The target is a galactose oxidase/kelch beta-propeller protein from Oligohymenophorea, or possibly one domain of it. The site is a largely hydrophobic patch of strands, bordered by loops and a helical stretch. A 67-residue minibinder meets it mainly through its second and third helices.

Target sequence: MHSDRDELAVTLGNDNCLYAIGGFGGENQTSLDSAERFNLKTLKWEKIASMNVKRRALTAVCLPDGIYAIGGFDGQNYLSSVEKYDENLNKWIFLSPLNHPRCTFSSIISPDFKYIYAIGGFNNRPLDTVERYSVVTENWEVINIMPNKRFMHNCILIQQQVYSNQNSPYIYKENY

Starting binder: MSLLEKVREAVRRFRESAKSSSFREAVEAFAREVKRILEESDDDDEDAQRQMAIALLEAIAELARRR

The two are predicted to dock like this:
């Protein structure tokens, strides 16, 4: 039996596969660096390269250039590191790190696919900060103004439309 | 019953069955059930795949919340 994954990150990739990344579990009941994808045509799981670090309570998003795995907790440390999966190489490549390590947080992509927002989370205490990654500058910056609820909702709706064919609503409930 | 409602019921059954199955096995079984439902609806294959992806995301989010 393959490992269970709690506190994993899940995202739909550009290749019509569902990605399950990191988490907590496995034979040793530890933070995981492993990742796998579920092919929606063949209905089969396929293991892919492990990340460079173990991450539970991480987040993941998919942009046109790949899948980003962000932050988390490795069993000892809250993580600021960020990695992007390169499908051609089957490798995870480190990117610029967050300014503040965090786990148990939310991440969303902007409608124009230029930004990733890492929102709140935990690092020995609850975090009230938001960080924004720019695809153009390839850096994270702490922003002083929390995105408002309407902006956040619109980003979530756009992500749902990317996963939905045409304008069909889906069984996805509005979270939170 | 609409297609969306049938898939939502499959999600509810998945939630209950995931208590006794590995995550991977639960996802595979759920995907086969949803695929069968979508094939019976005679919808566009591409639309069906996207709706299945959404159903799988919901099922996985449910499983992750319970653990």
């Amino acid at each position: 039996m393959h490992s269970d994954r709690d506190e994993l990150a899940v995202t739909l990739g550009n290749d019509n596969c569902l990605y399950a990344i990191g988490g907590f579990g496995g034979e040793n009941q530890t933070s995981l660096d492993s990742a796998e994808r579920f092919n929606l045509k063949t209905l089969k799981w396929e293991k892919i390269a492990s990340m460079n670090v173990k991450r539970r309570a991480l987040t993941a998003v998919c942009l046109p250039d790949g899948i980003y795995a962000i932050g988390g907790f490795d069993g000892q440390n809250y993580l600021s590191s960020v990695e992007k999966y390169d499908e051609n190489l089957n490798k995870w490549i480190f990117l610029s790190p967050l300014n503040h390590p965090r786990c148990t947080f939310s991440s969303i992509i902007s409608p124009d696919f230029k930004y990733i927002y890492a929102i709140g989370g935990f690092n020995n205490r609850p975090l009230d900060t938001v960080e924004r990654y720019s695809v153009v500058t390839e850096n994270w910056e702490v922003i002083n103004i929390m995105p408002n609820k309407r902006f956040m909702h619109n980003c979530i709706l756009i992500q749902q439309q990317v996963y939905s064919n045409q304008n069909s609503p889906y069984i996805y409930k509005e979270n939170y | 019953m609409s297609l969306l409602e049938k898939v939502r019921e499959a999600v509810r059954r998945f939630r209950e069955s995931a208590k006794s199955s590995s995550f991977r096995e639960a996802v595979e079984a759920f995907a086969r059930e949803v695929k069968r439902i979508l094939e019976e609806s005679d919808d566009d294959d591409e639309d069906a795949q996207r709706q299945m992806a959404i159903a799988l995301l919901e099922a996985i989010a449910e499983l992750a919340r319970r653990r």

Nothing here is measured in a laboratory: the structures and binding effects are all computational predictions. Every substitution is in the binder, and each mutant is built on and compared with the baseline, the best design so far.

What does R24Y+E25M do in helix 2?

Prediction: The modelled interaction gets weaker. In the baseline, R24 lies against target W45 and forms a salt bridge with target E36, while E25 has no steady contact. The mutant cannot be placed reliably. Tyrosine cannot form that salt bridge, a plausible cost, though the substitutions are not tested separately.

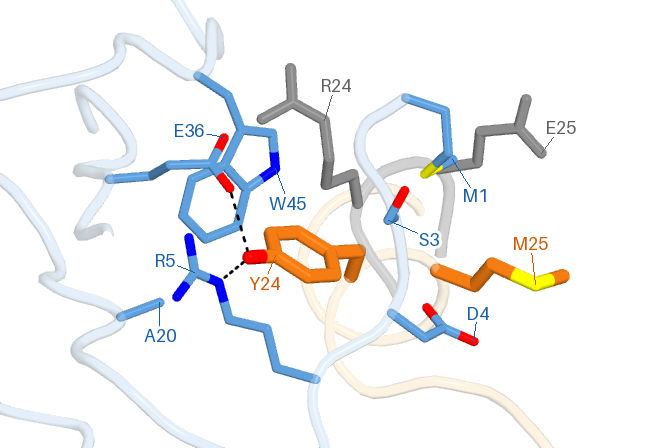
R24Y+E25M near target E36 and W45, with old side chains gray, new ones orange and target residues blue, as in all close-ups. Dashes in these pictures mark polar contacts in a single prediction; the discussion ignores those that don't recur across predictions.

How does I60A, in helix 3, compare?

Prediction: It is expected to stabilize the complex and becomes the baseline. I60 packs against target V10 and L18, which alanine only grazes, but binder L56 gains contact with target L40. The smaller side chain may let the helix settle differently.

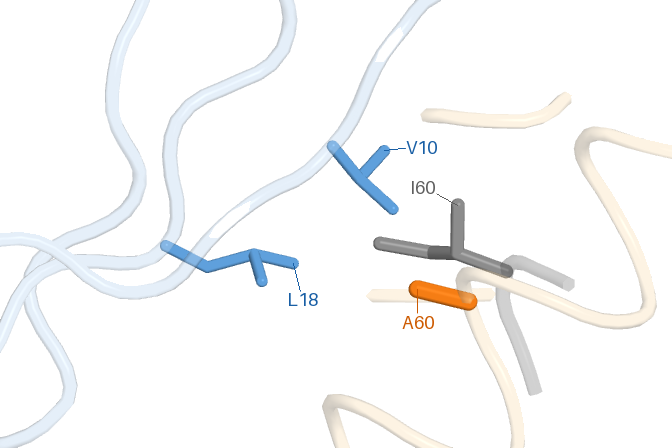
I60A with target V10 and L18.

What happens with F23L+R66M, at opposite ends of the helix pair?

Prediction: The modelled interaction gets much weaker. F23 rests on target L8, V10 and W45, with a backbone hydrogen bond to target D4, and R66 forms a salt bridge with target D6. The mutant gives up an aromatic ring and a charge together, and has no dependable binding pose.

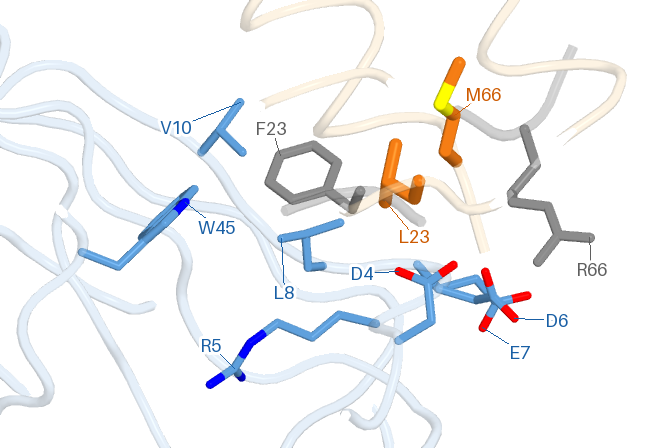
F23L+R66M overlaid on the baseline pose, with target D6, L8, V10 and W45.

What about S21D+F23K, around the start of helix 2?

Prediction: This pair is expected to destabilize the complex greatly, and its placement is uncertain. S21, in the loop, has no steady contact to lose. The likelier problem is a charged lysine where F23 meets the nonpolar side chains of target L8, V10 and W45.

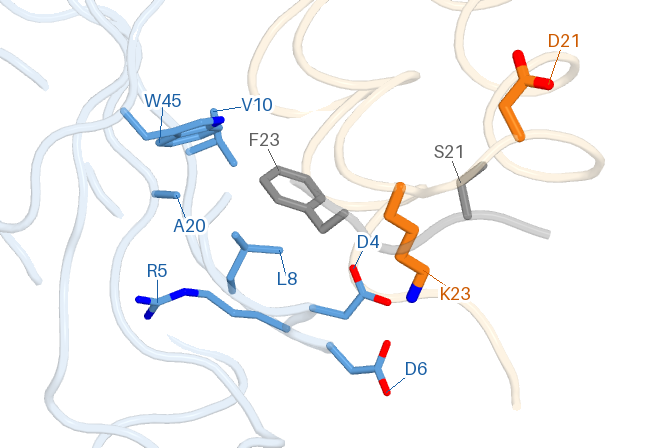
S21D+F23K with target L8, V10 and W45.

How does L57R fare in the middle of helix 3?

Prediction: The modelled interaction weakens. L57 sits against target T11, L12 and Y163, whereas the mutant finds no convincing pose. Arginine is probably too long, or too costly to strip of water, for this largely nonpolar spot.

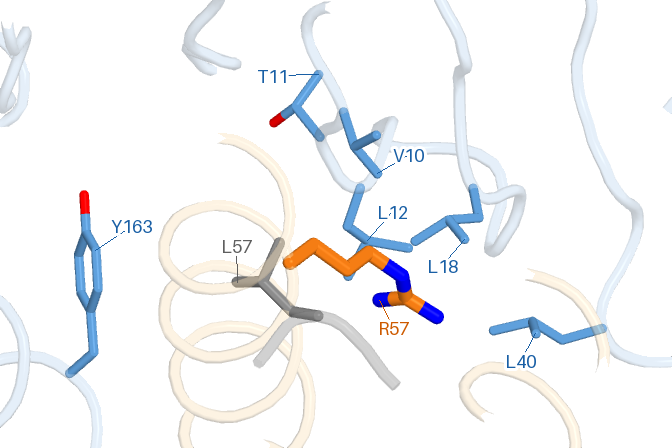
L57R with target T11, L12 and Y163.

What does F23L do alone?

Prediction: The complex is strongly destabilized in the model, with no reliable pose. This substitution is therefore enough to cause a large loss without R66M. Leucine is hydrophobic too, so target L8, V10 and W45 appear to need the size or flat shape of the ring.

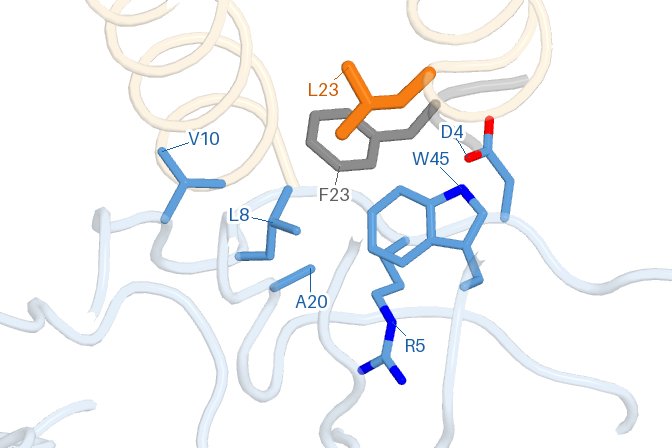
F23L overlaid on the baseline pose, with target L8, V10 and W45.

What follows from F23T+I54A, one substitution in each contacting helix?

Prediction: The modelled interaction is weaker, and the binder's position is unresolved. I54 only brushes target Q160, so suspicion falls mainly on threonine, which is too small to cover the surface under F23.

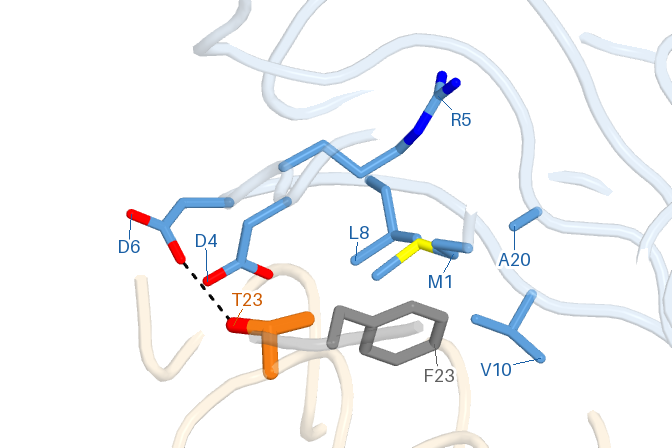
F23T, from F23T+I54A, with target L8 and V10.

How do the neighboring substitutions S22T+F23Q perform?

Prediction: They are expected to destabilize the complex severely. S22, in the loop, touches target D4 in the baseline, but the mutant's contacts cannot be trusted. A flexible, polar glutamine seems a poor substitute for the ring, although S22T may contribute.

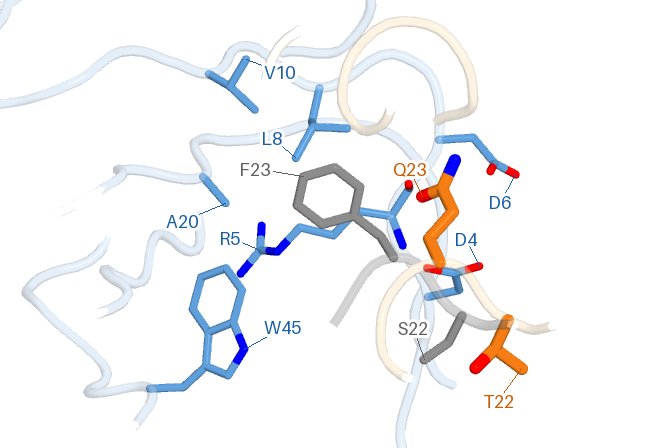
S22T+F23Q overlaid on the baseline pose, with target D4, L8, V10 and W45.

What is the effect of Q49L+I54V in helix 3?

Prediction: The modelled interaction gets stronger, and both substitutions enter the baseline. Q49 only skims target N16, L40 and K41, while L49 packs against them, plausibly favoring the leucine and the hydrocarbon part of the lysine. V54 rests on target Y163 and S164, where I54 merely brushed target Q160. Binder L57 also gains target V10 and L18. Either substitution, or both, could be responsible.

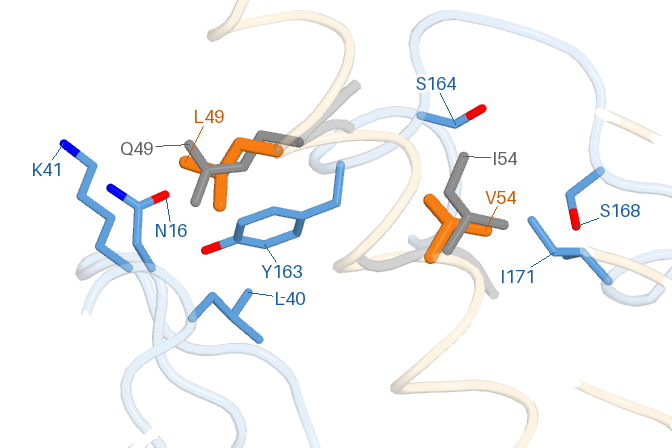
Q49L+I54V with target N16, L40, K41, Y163 and S164.

What comes of L4V+L57I, in helices 1 and 3?

Prediction: The modelled interaction becomes far weaker. Position 4 has no steady target contact before or after. L57 spans target V10, T11, L12 and L18, but I57 keeps only L12 and L18. The binder shifts: A60 reaches target V10, while F23 and R24 lose their backbone hydrogen bonds to target D4, and R24 stops packing against target E36. Isoleucine branches close to the backbone and may fit poorly, though L4V could also disturb the binder's fold.

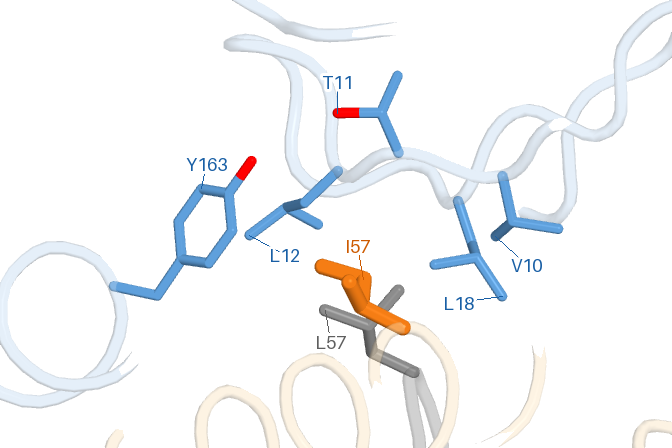
L57I, from L4V+L57I, with target V10, T11, L12 and L18.

How does L4I+L56K, in the same two helices, turn out?

Prediction: A large destabilization is computed, with no dependable pose. L4 has no steady target contact, but L56 nestles among target L18, F38 and L40. Burying a lysine charge in that hydrophobic cluster is the likely penalty.

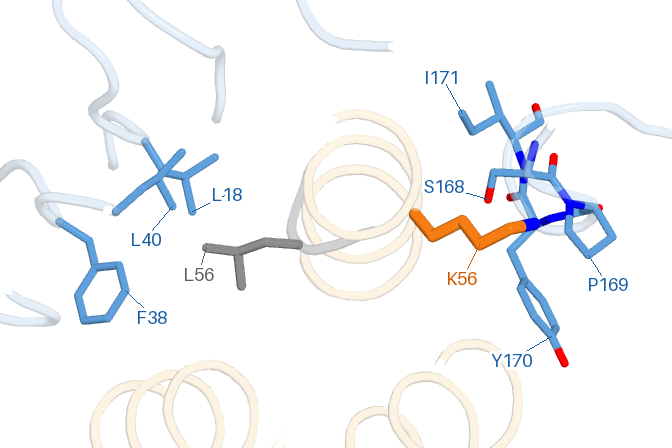
L56K, from L4I+L56K, overlaid on the baseline pose, with target L18, F38 and L40.

What about phenylalanines in helices 1 and 3, R15F+L56F?

Prediction: The modelled interaction gets weaker. Position 15 makes no steady contact either way. F56 retains target L18 but loses F38 and L40, suggesting that the ring fits less well than leucine. The binder moves and picks up contacts, including a hydrogen bond from E46 to target N16. However, F23 leaves target W45, and the backbone bonds to target D4 disappear.

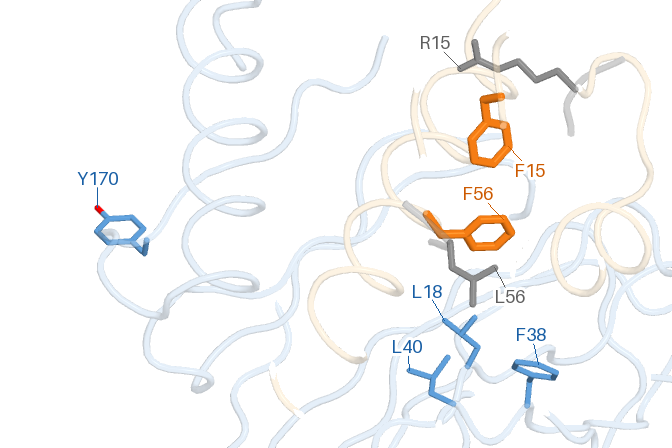
R15F+L56F with target L18, F38 and L40.

What does R24K+A31G+L57H do across helices 2 and 3?

Prediction: The trio is expected to stabilize the complex and is carried forward. K24 preserves the salt bridge to target E36 and the contact with target W45. G31 only grazes target F38, on which A31 rested. H57 keeps leucine's contacts and adds target Y163; histidine is compact and can stay uncharged, which may explain why it is accommodated where arginine is not. The pose shifts, bringing binder V27 onto target L18 and giving up some contacts, including the backbone bonds to target D4. No single substitution can take the credit.

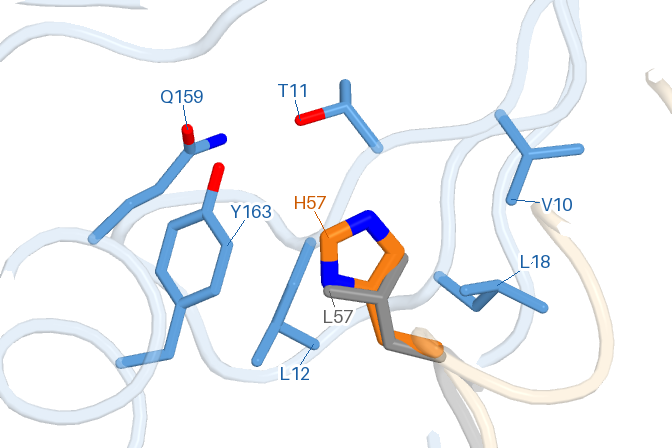
L57H, from R24K+A31G+L57H, with target V10, T11, L12, L18 and Y163.

How does A48L+E58Q affect helix 3?

Prediction: The modelled interaction strengthens, making this the baseline. Neither residue at 48 contacts the target steadily. E58 lies against target Y172, whereas Q58 meets target Q160, a reasonable partner for a neutral amide. Elsewhere, binder E28 gains target F38 and binder F23 loses target L8. These contacts do not settle which substitution helps.

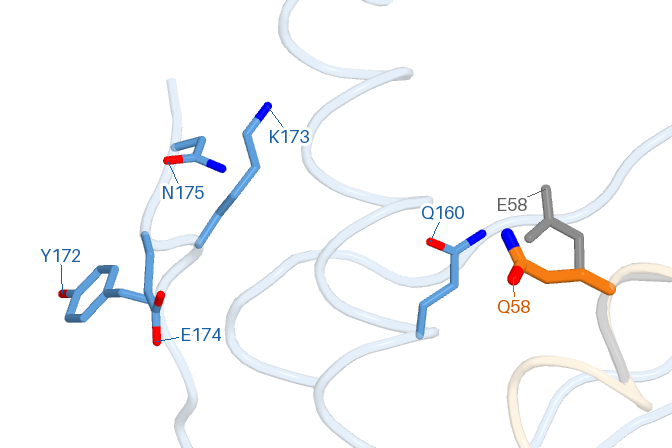
E58Q, from A48L+E58Q, with target Q160 and Y172.

What happens with A53G+A60I, along one face of helix 3?

Prediction: The complex is stabilized in the model, and both substitutions are kept. A53 packs against target L12, which G53 hardly touches, while I60 restores packing against target V10 and L18. Binder A18 and F23 gain contact with target M1, although K24 and H57 lose some contacts. Since I60A was favorable earlier, the preferred size at 60 probably depends on its surroundings, perhaps including the room left by glycine.

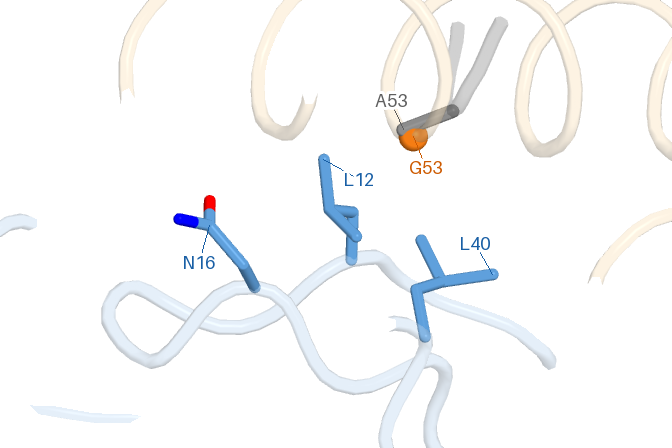
A53G, from A53G+A60I, with target L12, N16 and L40.

What does D47S do near the start of helix 3?

Prediction: The modelled interaction is essentially unchanged, and the baseline keeps D47. Neither side chain touches the target steadily, which fits the lack of effect.

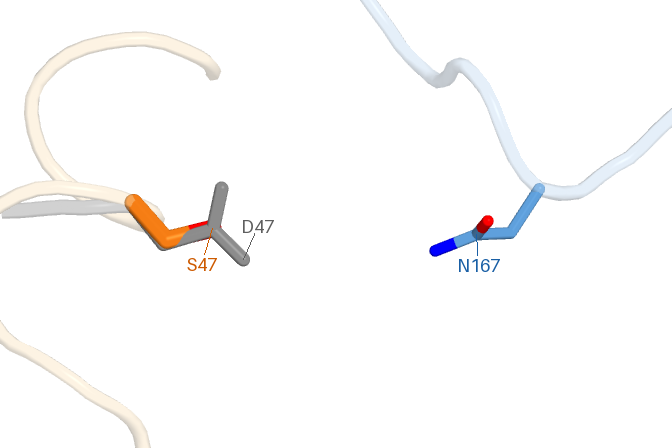
D47S with target N167.

How does S20T+S21K+A64K fare, changing the end of helix 1, the next loop and helix 3?

Prediction: It is expected to destabilize the complex sharply. Position 20 has no steady contact before or after, and K21 loses serine's light touch on target M1 and H2. K64 adds a hydrogen bond to the backbone of target L8, where alanine had no steady contact. Meanwhile, binder A18 loses its backbone bond to target M1, and binder F23 comes off target W45. Those losses may outweigh the new bond, but the responsible substitution is not isolated.

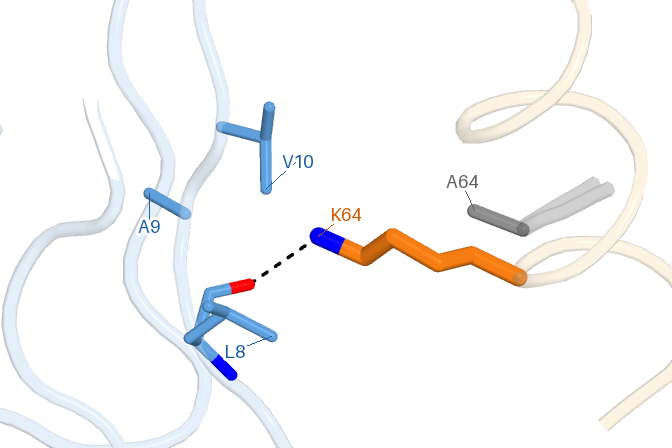
A64K, from S20T+S21K+A64K, with target L8, A9 and V10.

The best design overall carries R24K+A31G+A48L+Q49L+A53G+I54V+L57H+E58Q, with position 60 back at its original isoleucine. Its modelled interaction is far stronger than that of the starting binder, and its interface is predicted with confidence.

Final binder: MSLLEKVREAVRRFRESAKSSSFKEAVEAFGREVKRILEESDDDDEDLLRQMGVALHQAIAELARRR

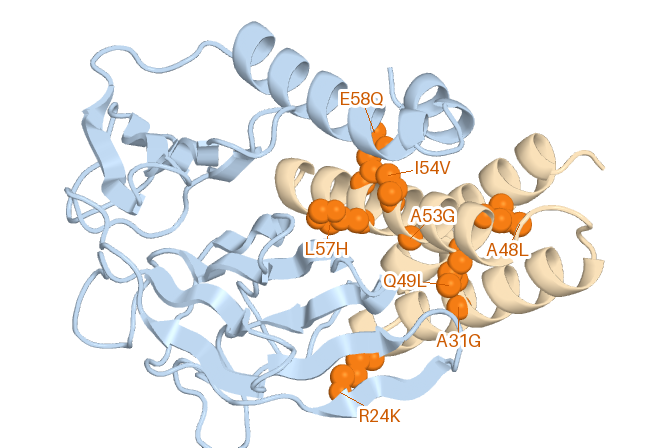
The whole final complex, with the target pale blue, the binder pale orange and side chains that differ from the start as orange spheres.

For this target, the predictions favor close hydrophobic packing with polar contacts around it. On binder helix 2, they favor phenylalanine at 23 against target V10 and W45, valine at 27 against target L18, F38 and W45, and a positive charge at 24 beside target E36. On helix 3, they favor leucine at 56 against target L18, along with L49 against target L40 and K41 and V54 against target Y163.

Binder H57 combines packing on target V10, T11 and L12 with a hydrogen bond to the V10 backbone, and binder Q58 hydrogen-bonds to target Q160. Like L49, V54 and the glycines at 31 and 53, these are supported only in combination with other substitutions. Position 60 suits alanine or isoleucine, depending on context.

The predictions argue most clearly against replacing F23, even with leucine, and against arginine at 57. With less certainty, because other substitutions accompany them, they disfavor isoleucine at 57, lysine or phenylalanine at 56, losing the charge at 24, and changes that pull F23 away from target W45.